The target is a bacterial Imm33 domain-containing immunity protein.

Target sequence: MSKKFKLRADEIKDVAKGCGGCIATDMITVHGKKVGYMYRDEPRNDMDSGWCFMWGKESEKYMDDPSNHEIYDVNTIANYSPDIVEFLDAPYGSAFERNAEGKLVEIDD

Starting nanobody, numbered sequentially rather than by an antibody scheme: QVQLQESGGGLVQPGGSLRLSCAASGSVSSFLFTGWYRQPPGKQREWVATIIVIGIASYADSVKGRFAISRDNAKNTVYLQMNDLKPEDTAVYYCNALKLKRLSWGQGTQVTVSS

All structures here are computed, and each effect on binding is a prediction from the modelled interface, not a measurement.

The first trial combines Thr34Ala, Val53Ile and Leu103Val, and predicted binding is stronger. In CDR3, Val103 keeps leucine's contact with target Tyr39 and now meets target Asp109 through a backbone hydrogen bond. In CDR2, Ile53 rests on target His69 as valine did, while CDR1 position 34 has no steady contact either way. Binder Leu32 also reaches target His69, and binder Leu98 trades target Tyr39 for Cys52. No single mutation can be credited, and all three pass into the new parent.

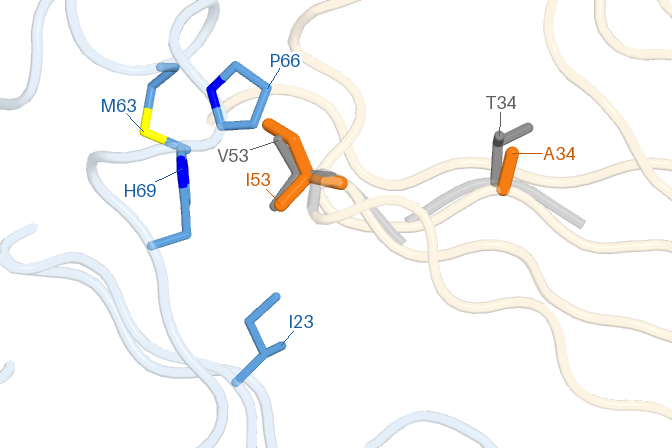
Val53Ile and Thr34Ala with target Ile23, Met63, Pro66 and His69, showing old side chains in gray, new ones in orange and target residues in blue. In every panel, a dashed line is a polar contact in that particular model; only those that persist from model to model count as bonds in the text.

With Ser30His and Arg102Tyr, the design scores far below the parent. Ser30, in CDR1, nestles against target Met63 and Asp64; histidine still hydrogen-bonds to Asp64 but leaves Met63, perhaps because its ring needs more room. CDR3 position 102 stays peripheral, although neighbouring Val103 loses its hydrogen bond to target Asp109.

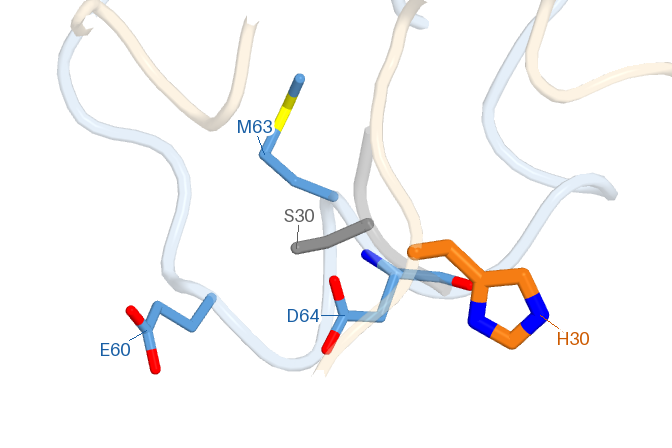
Ser30His beside target Glu60, Met63 and Asp64.

Ile54Asn with Val103Tyr is predicted to impair binding severely, leaving no reliable model of the complex. In the parent, CDR2 residue Ile54 lies against target His69 and Ile71, and Val103 against target Tyr39. A polar amide may suit the first patch poorly, or a large ring may crowd the second.

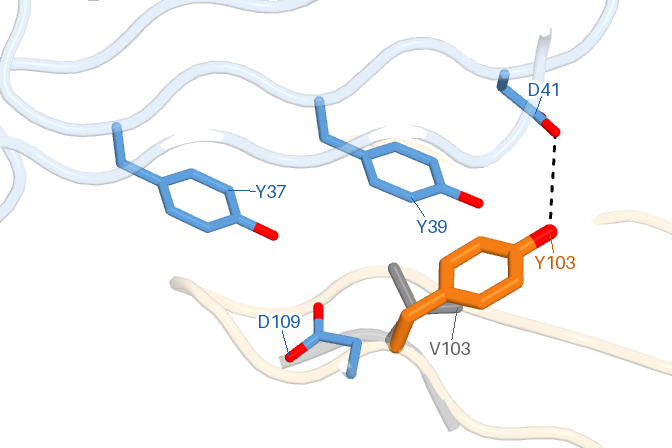
Val103Tyr with target Tyr37, Tyr39, Asp41 and Asp109.

Val28Ile and Arg102Ser together are superior by the score, and both are carried forward. CDR1 position 28 makes no lasting contact before or after, and Ser102 only grazes target Tyr37 and Asp109, as arginine did. The contacts do not explain the gain.

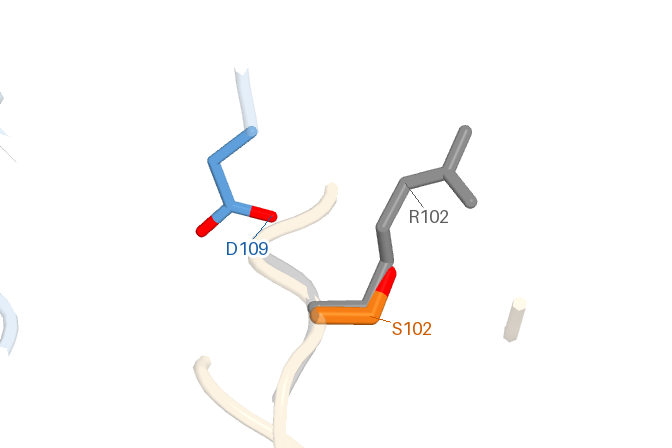
Arg102Ser near target Asp109.

Predicted binding is much weaker with Thr50Ser, Ile54Val and Leu100Pro, and the nanobody cannot be placed with confidence. The first two each remove a methyl group from a CDR2 contact, Thr50 with target Arg44 and Ile54 with target His69 and Ile71. Proline replaces a leucine that touches target Met63, and it also restricts the CDR3 backbone. Any of these could be responsible.

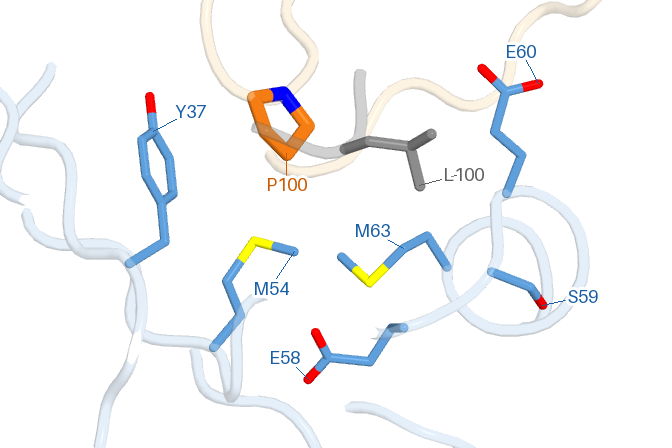
Leu100Pro with target Tyr37, Met54, Glu60 and Met63.

The next trial, Ser30Asp with Ser58Asn, scores well below the parent. Asp30 still touches target Met63 and Asp64, but it loses the backbone hydrogen bond and brings a carboxylate close to target Glu60 and Asp64. Charge repulsion is a plausible cause, since Asn58 in CDR2 preserves serine's contact with target Arg44.

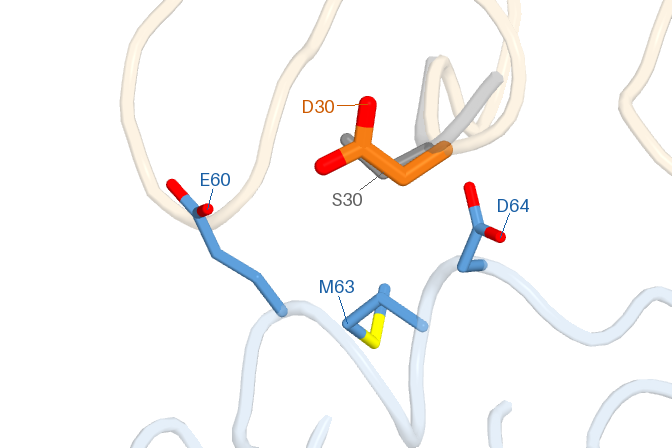
Ser30Asp among target Glu60, Met63 and Asp64.

Thr50Phe plus Asn96Asp is far inferior by the score and yields no dependable pose. Phenylalanine puts a bulky ring where threonine meets target Arg44. Asn96, in CDR3, skims target Asp41, so aspartate there could set like charges side by side.

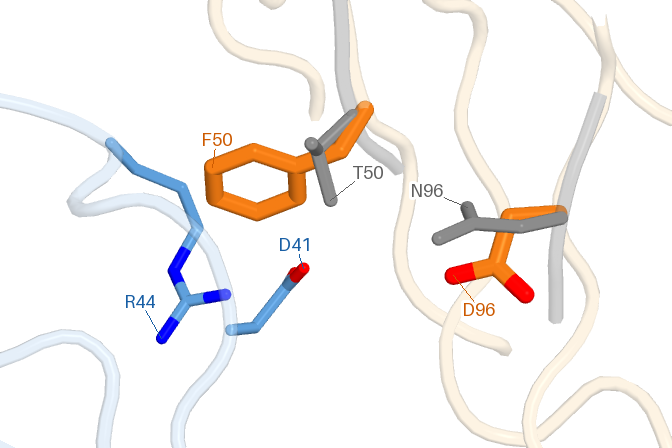
Thr50Phe and Asn96Asp, laid onto the parent's pose, with target Asp41 and Arg44.

Ile54Thr and Leu100Phe are predicted to impair binding greatly. Thr54 loses target Ile71 and only brushes His69, consistent with a need for isoleucine's nonpolar bulk. Phe100 spreads beyond target Met63 to Met54, Gly56 and Glu58, but binder Leu98 and Lys101 let go of target Tyr37 and Gly56, respectively. The ring may gain its contacts at its neighbours' expense.

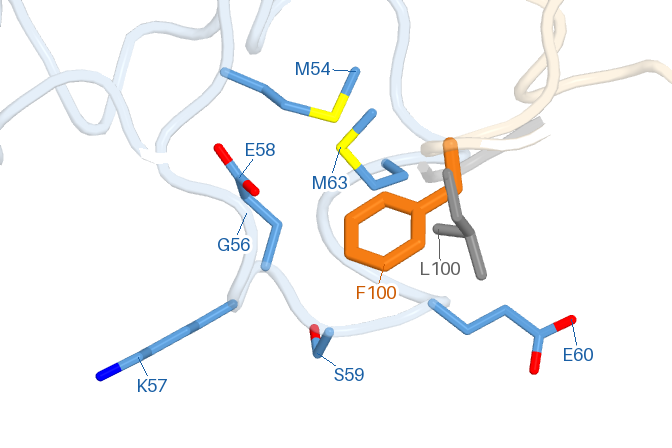
Leu100Phe with target Met54, Gly56, Glu58 and Met63.

When Ser27Asp is paired with Leu32Ala, both in CDR1, predicted binding is far weaker and no convincing complex emerges. Leu32 lies against target Ile23, Cys52 and His69, a largely nonpolar site that alanine would probably leave underfilled. Asp27 adds negative charge where serine just reaches target Glu60.

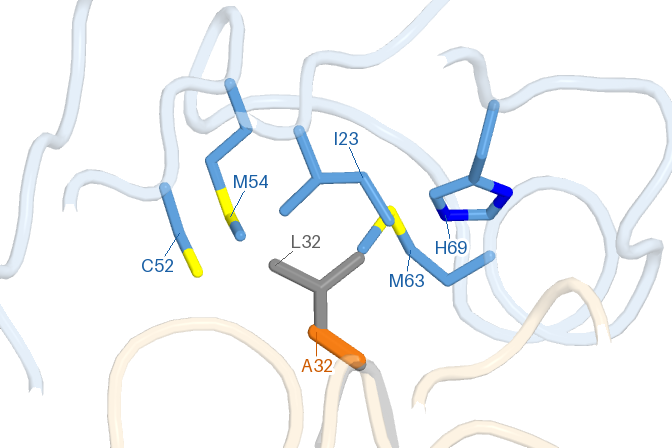
Leu32Ala with target Ile23, Cys52, Met54, Met63 and His69.

Phe31Met with Ile56Thr scores below the parent. CDR1 position 31 has no persistent target contact in either form, and CDR2 position 56 loses only a glancing touch on target Ile71. These contacts explain little, though an effect on loop shape is possible.

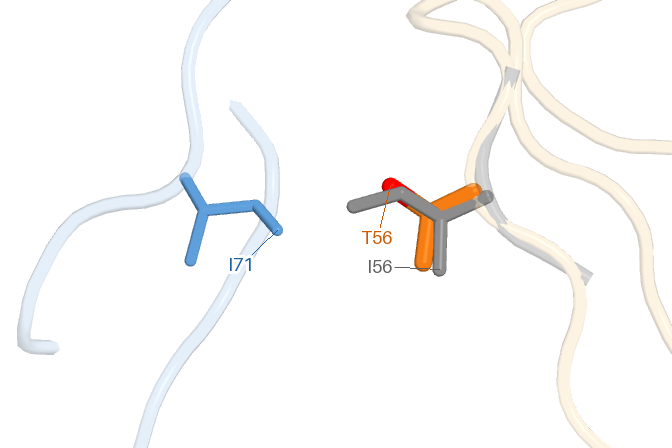
Ile56Thr near target Ile71.

The combination of Ser27Gly and Leu32Phe is markedly inferior by the score. Phe32 keeps leucine's partners and adds target Ala24, Met54 and Met63, yet binder Ser30 loses both its contact with Met63 and its backbone hydrogen bond to target Asp64. The rigid ring may displace CDR1, or glycine, which gives up the faint touch on target Glu60, may loosen the loop.

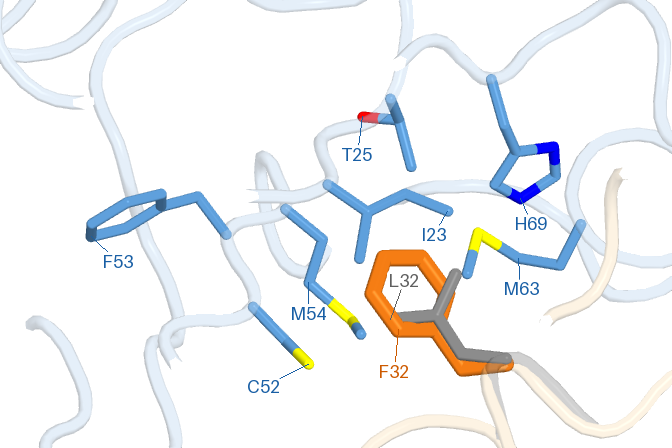
Leu32Phe with target Ile23, Cys52, Met54, Met63 and His69.

Ser29Gln and Leu32Met are predicted to improve binding, and this design becomes the parent. Met32 retains target Ile23 and His69 while exchanging Cys52 for Ala24. Its flexible chain may fill the site where alanine is too small and phenylalanine too bulky. Gln29 leans on target Asp64 instead of hydrogen-bonding to it as serine did, and either mutation could account for the gain.

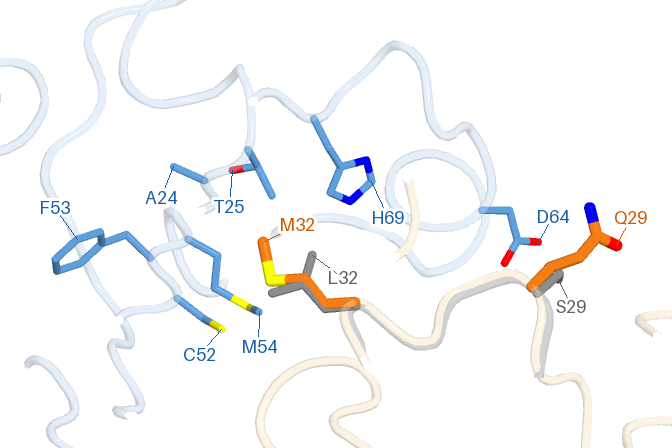
Leu32Met and Ser29Gln with target Ala24, Cys52, Asp64 and His69.

Leu98Asn with Ser102Asn scores far below this parent, and its pose is uncertain. Leu98 covers target Tyr37 and Cys52, where an amide would offer less nonpolar surface and might lack hydrogen-bond partners. It seems the likelier cause, as Ser102 hardly meets the target.

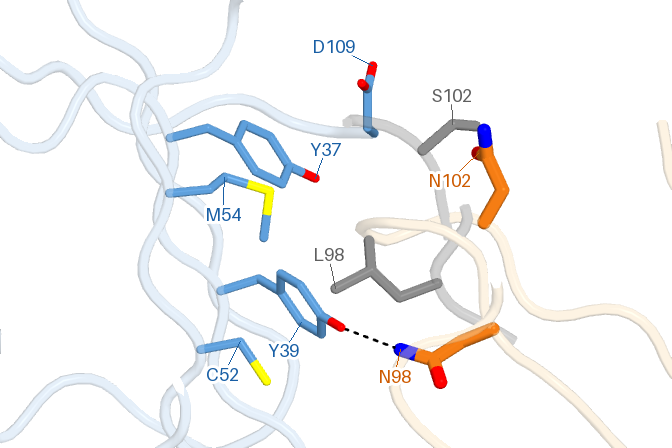
Leu98Asn and Ser102Asn with target Tyr37, Tyr39, Cys52 and Asp109.

Lys101Tyr and Val103Leu leave predicted binding essentially unchanged, so the parent stands. Tyr101 gives up lysine's salt bridge to target Glu97 but keeps Tyr37 and Gly56, adds Met54, and hydrogen-bonds to Glu58 and to the backbone of Lys57 and Glu58. Leu103 meets target Tyr39 as valine does. Elsewhere, binder Leu98 gains target Met54, while contacts with target Ala24, Glu42 and Ile71 lapse, so gains and losses may cancel.

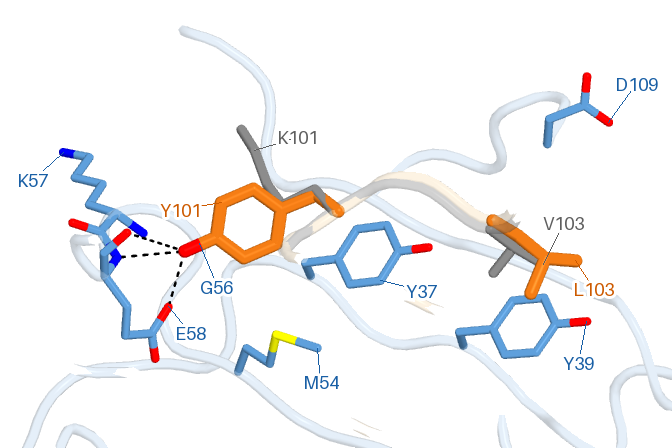
Lys101Tyr and Val103Leu with target Tyr37, Tyr39, Met54, Gly56, Lys57 and Glu58.

Ser27Asn, Ser30Tyr and Ile53Asn make predicted binding much weaker, with no trustworthy placement of the nanobody. Tyrosine may be too large for serine's spot against target Met63 and Asp64, and asparagine is a polar substitute for Ile53, which by now rests on target Pro66 and His69. Ser27 has only marginal contact to lose.

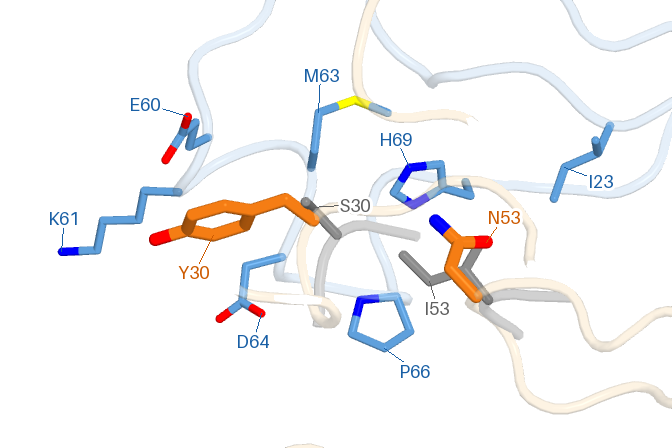
Ile53Asn and Ser30Tyr with target Met63, Asp64, Pro66 and His69.

A trial of Ser30Met with Ser102Thr is also far inferior by the score. Met30 keeps the backbone hydrogen bond to target Asp64 but swaps Met63 for Pro66, and binder Lys99 loses its salt bridge to target Glu60. Thr102 stays as peripheral as serine. Every replacement of Ser30 is larger and belongs to a much poorer design, suggesting limited room, although none is tested alone.

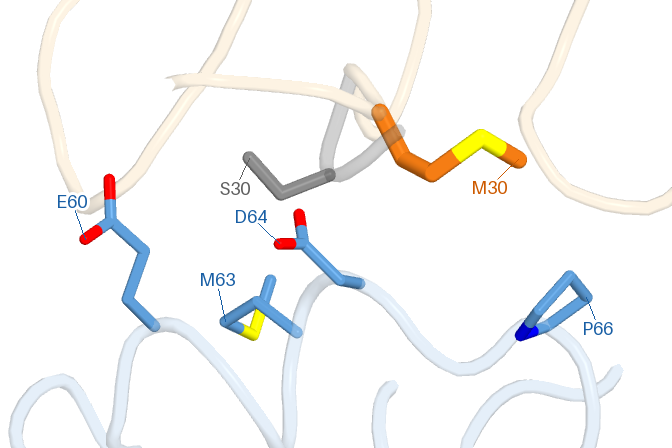
Ser30Met with target Glu60, Met63, Asp64 and Pro66.

The best design is therefore the parent that emerged with Ser29Gln and Leu32Met, which also carries Val28Ile, Thr34Ala, Val53Ile, Arg102Ser and Leu103Val. It scores far above the start, and its interface is predicted with confidence.

Final sequence: QVQLQESGGGLVQPGGSLRLSCAASGSIQSFMFAGWYRQPPGKQREWVATIIIIGIASYADSVKGRFAISRDNAKNTVYLQMNDLKPEDTAVYYCNALKLKSVSWGQGTQVTVSS

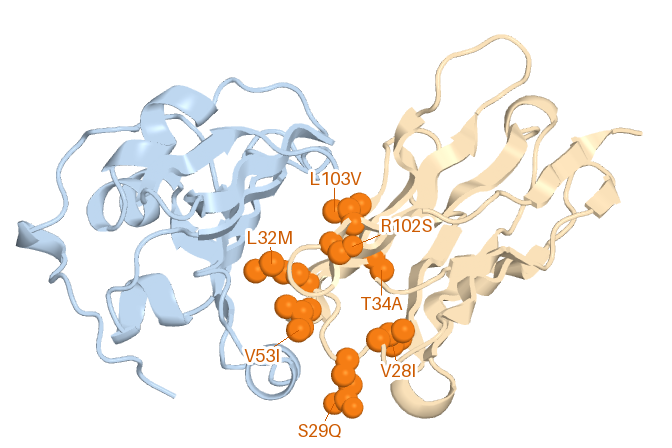
The final complex, with the target pale blue, the binder pale orange and the side chains that differ from the start as orange spheres.

The predictions favor medium-sized nonpolar side chains on this target's hydrophobic patches: Met32 on target Ile23, Ala24 and His69; Ile53 and Ile54 along target Pro66, His69 and Ile71; Leu98 on target Tyr37 and Cys52; Leu100 on target Met63; and valine or leucine at 103 on target Tyr39. At the target's acidic edge they favor a small, neutral Ser30 against Asp64, with Lys99 paired to Glu60. Binder position 101 appears to accept either lysine, bridging to target Glu97, or a hydrogen-bonding tyrosine.

The best design also keeps binder Trp47, Thr50, Ile52 and Ser58 around target Arg44, and binder Phe33 and Tyr37 at target Asp41, though of these only positions 50 and 58 are varied. Because mutations always come in groups, the cautions are inferences. The predictions disfavor acids near target Asp41, Glu60 or Asp64, smaller or polar replacements for the nonpolar anchors, and aromatic rings at binder positions 30, 32, 50, 100 and 103, even where a ring touches more of the target.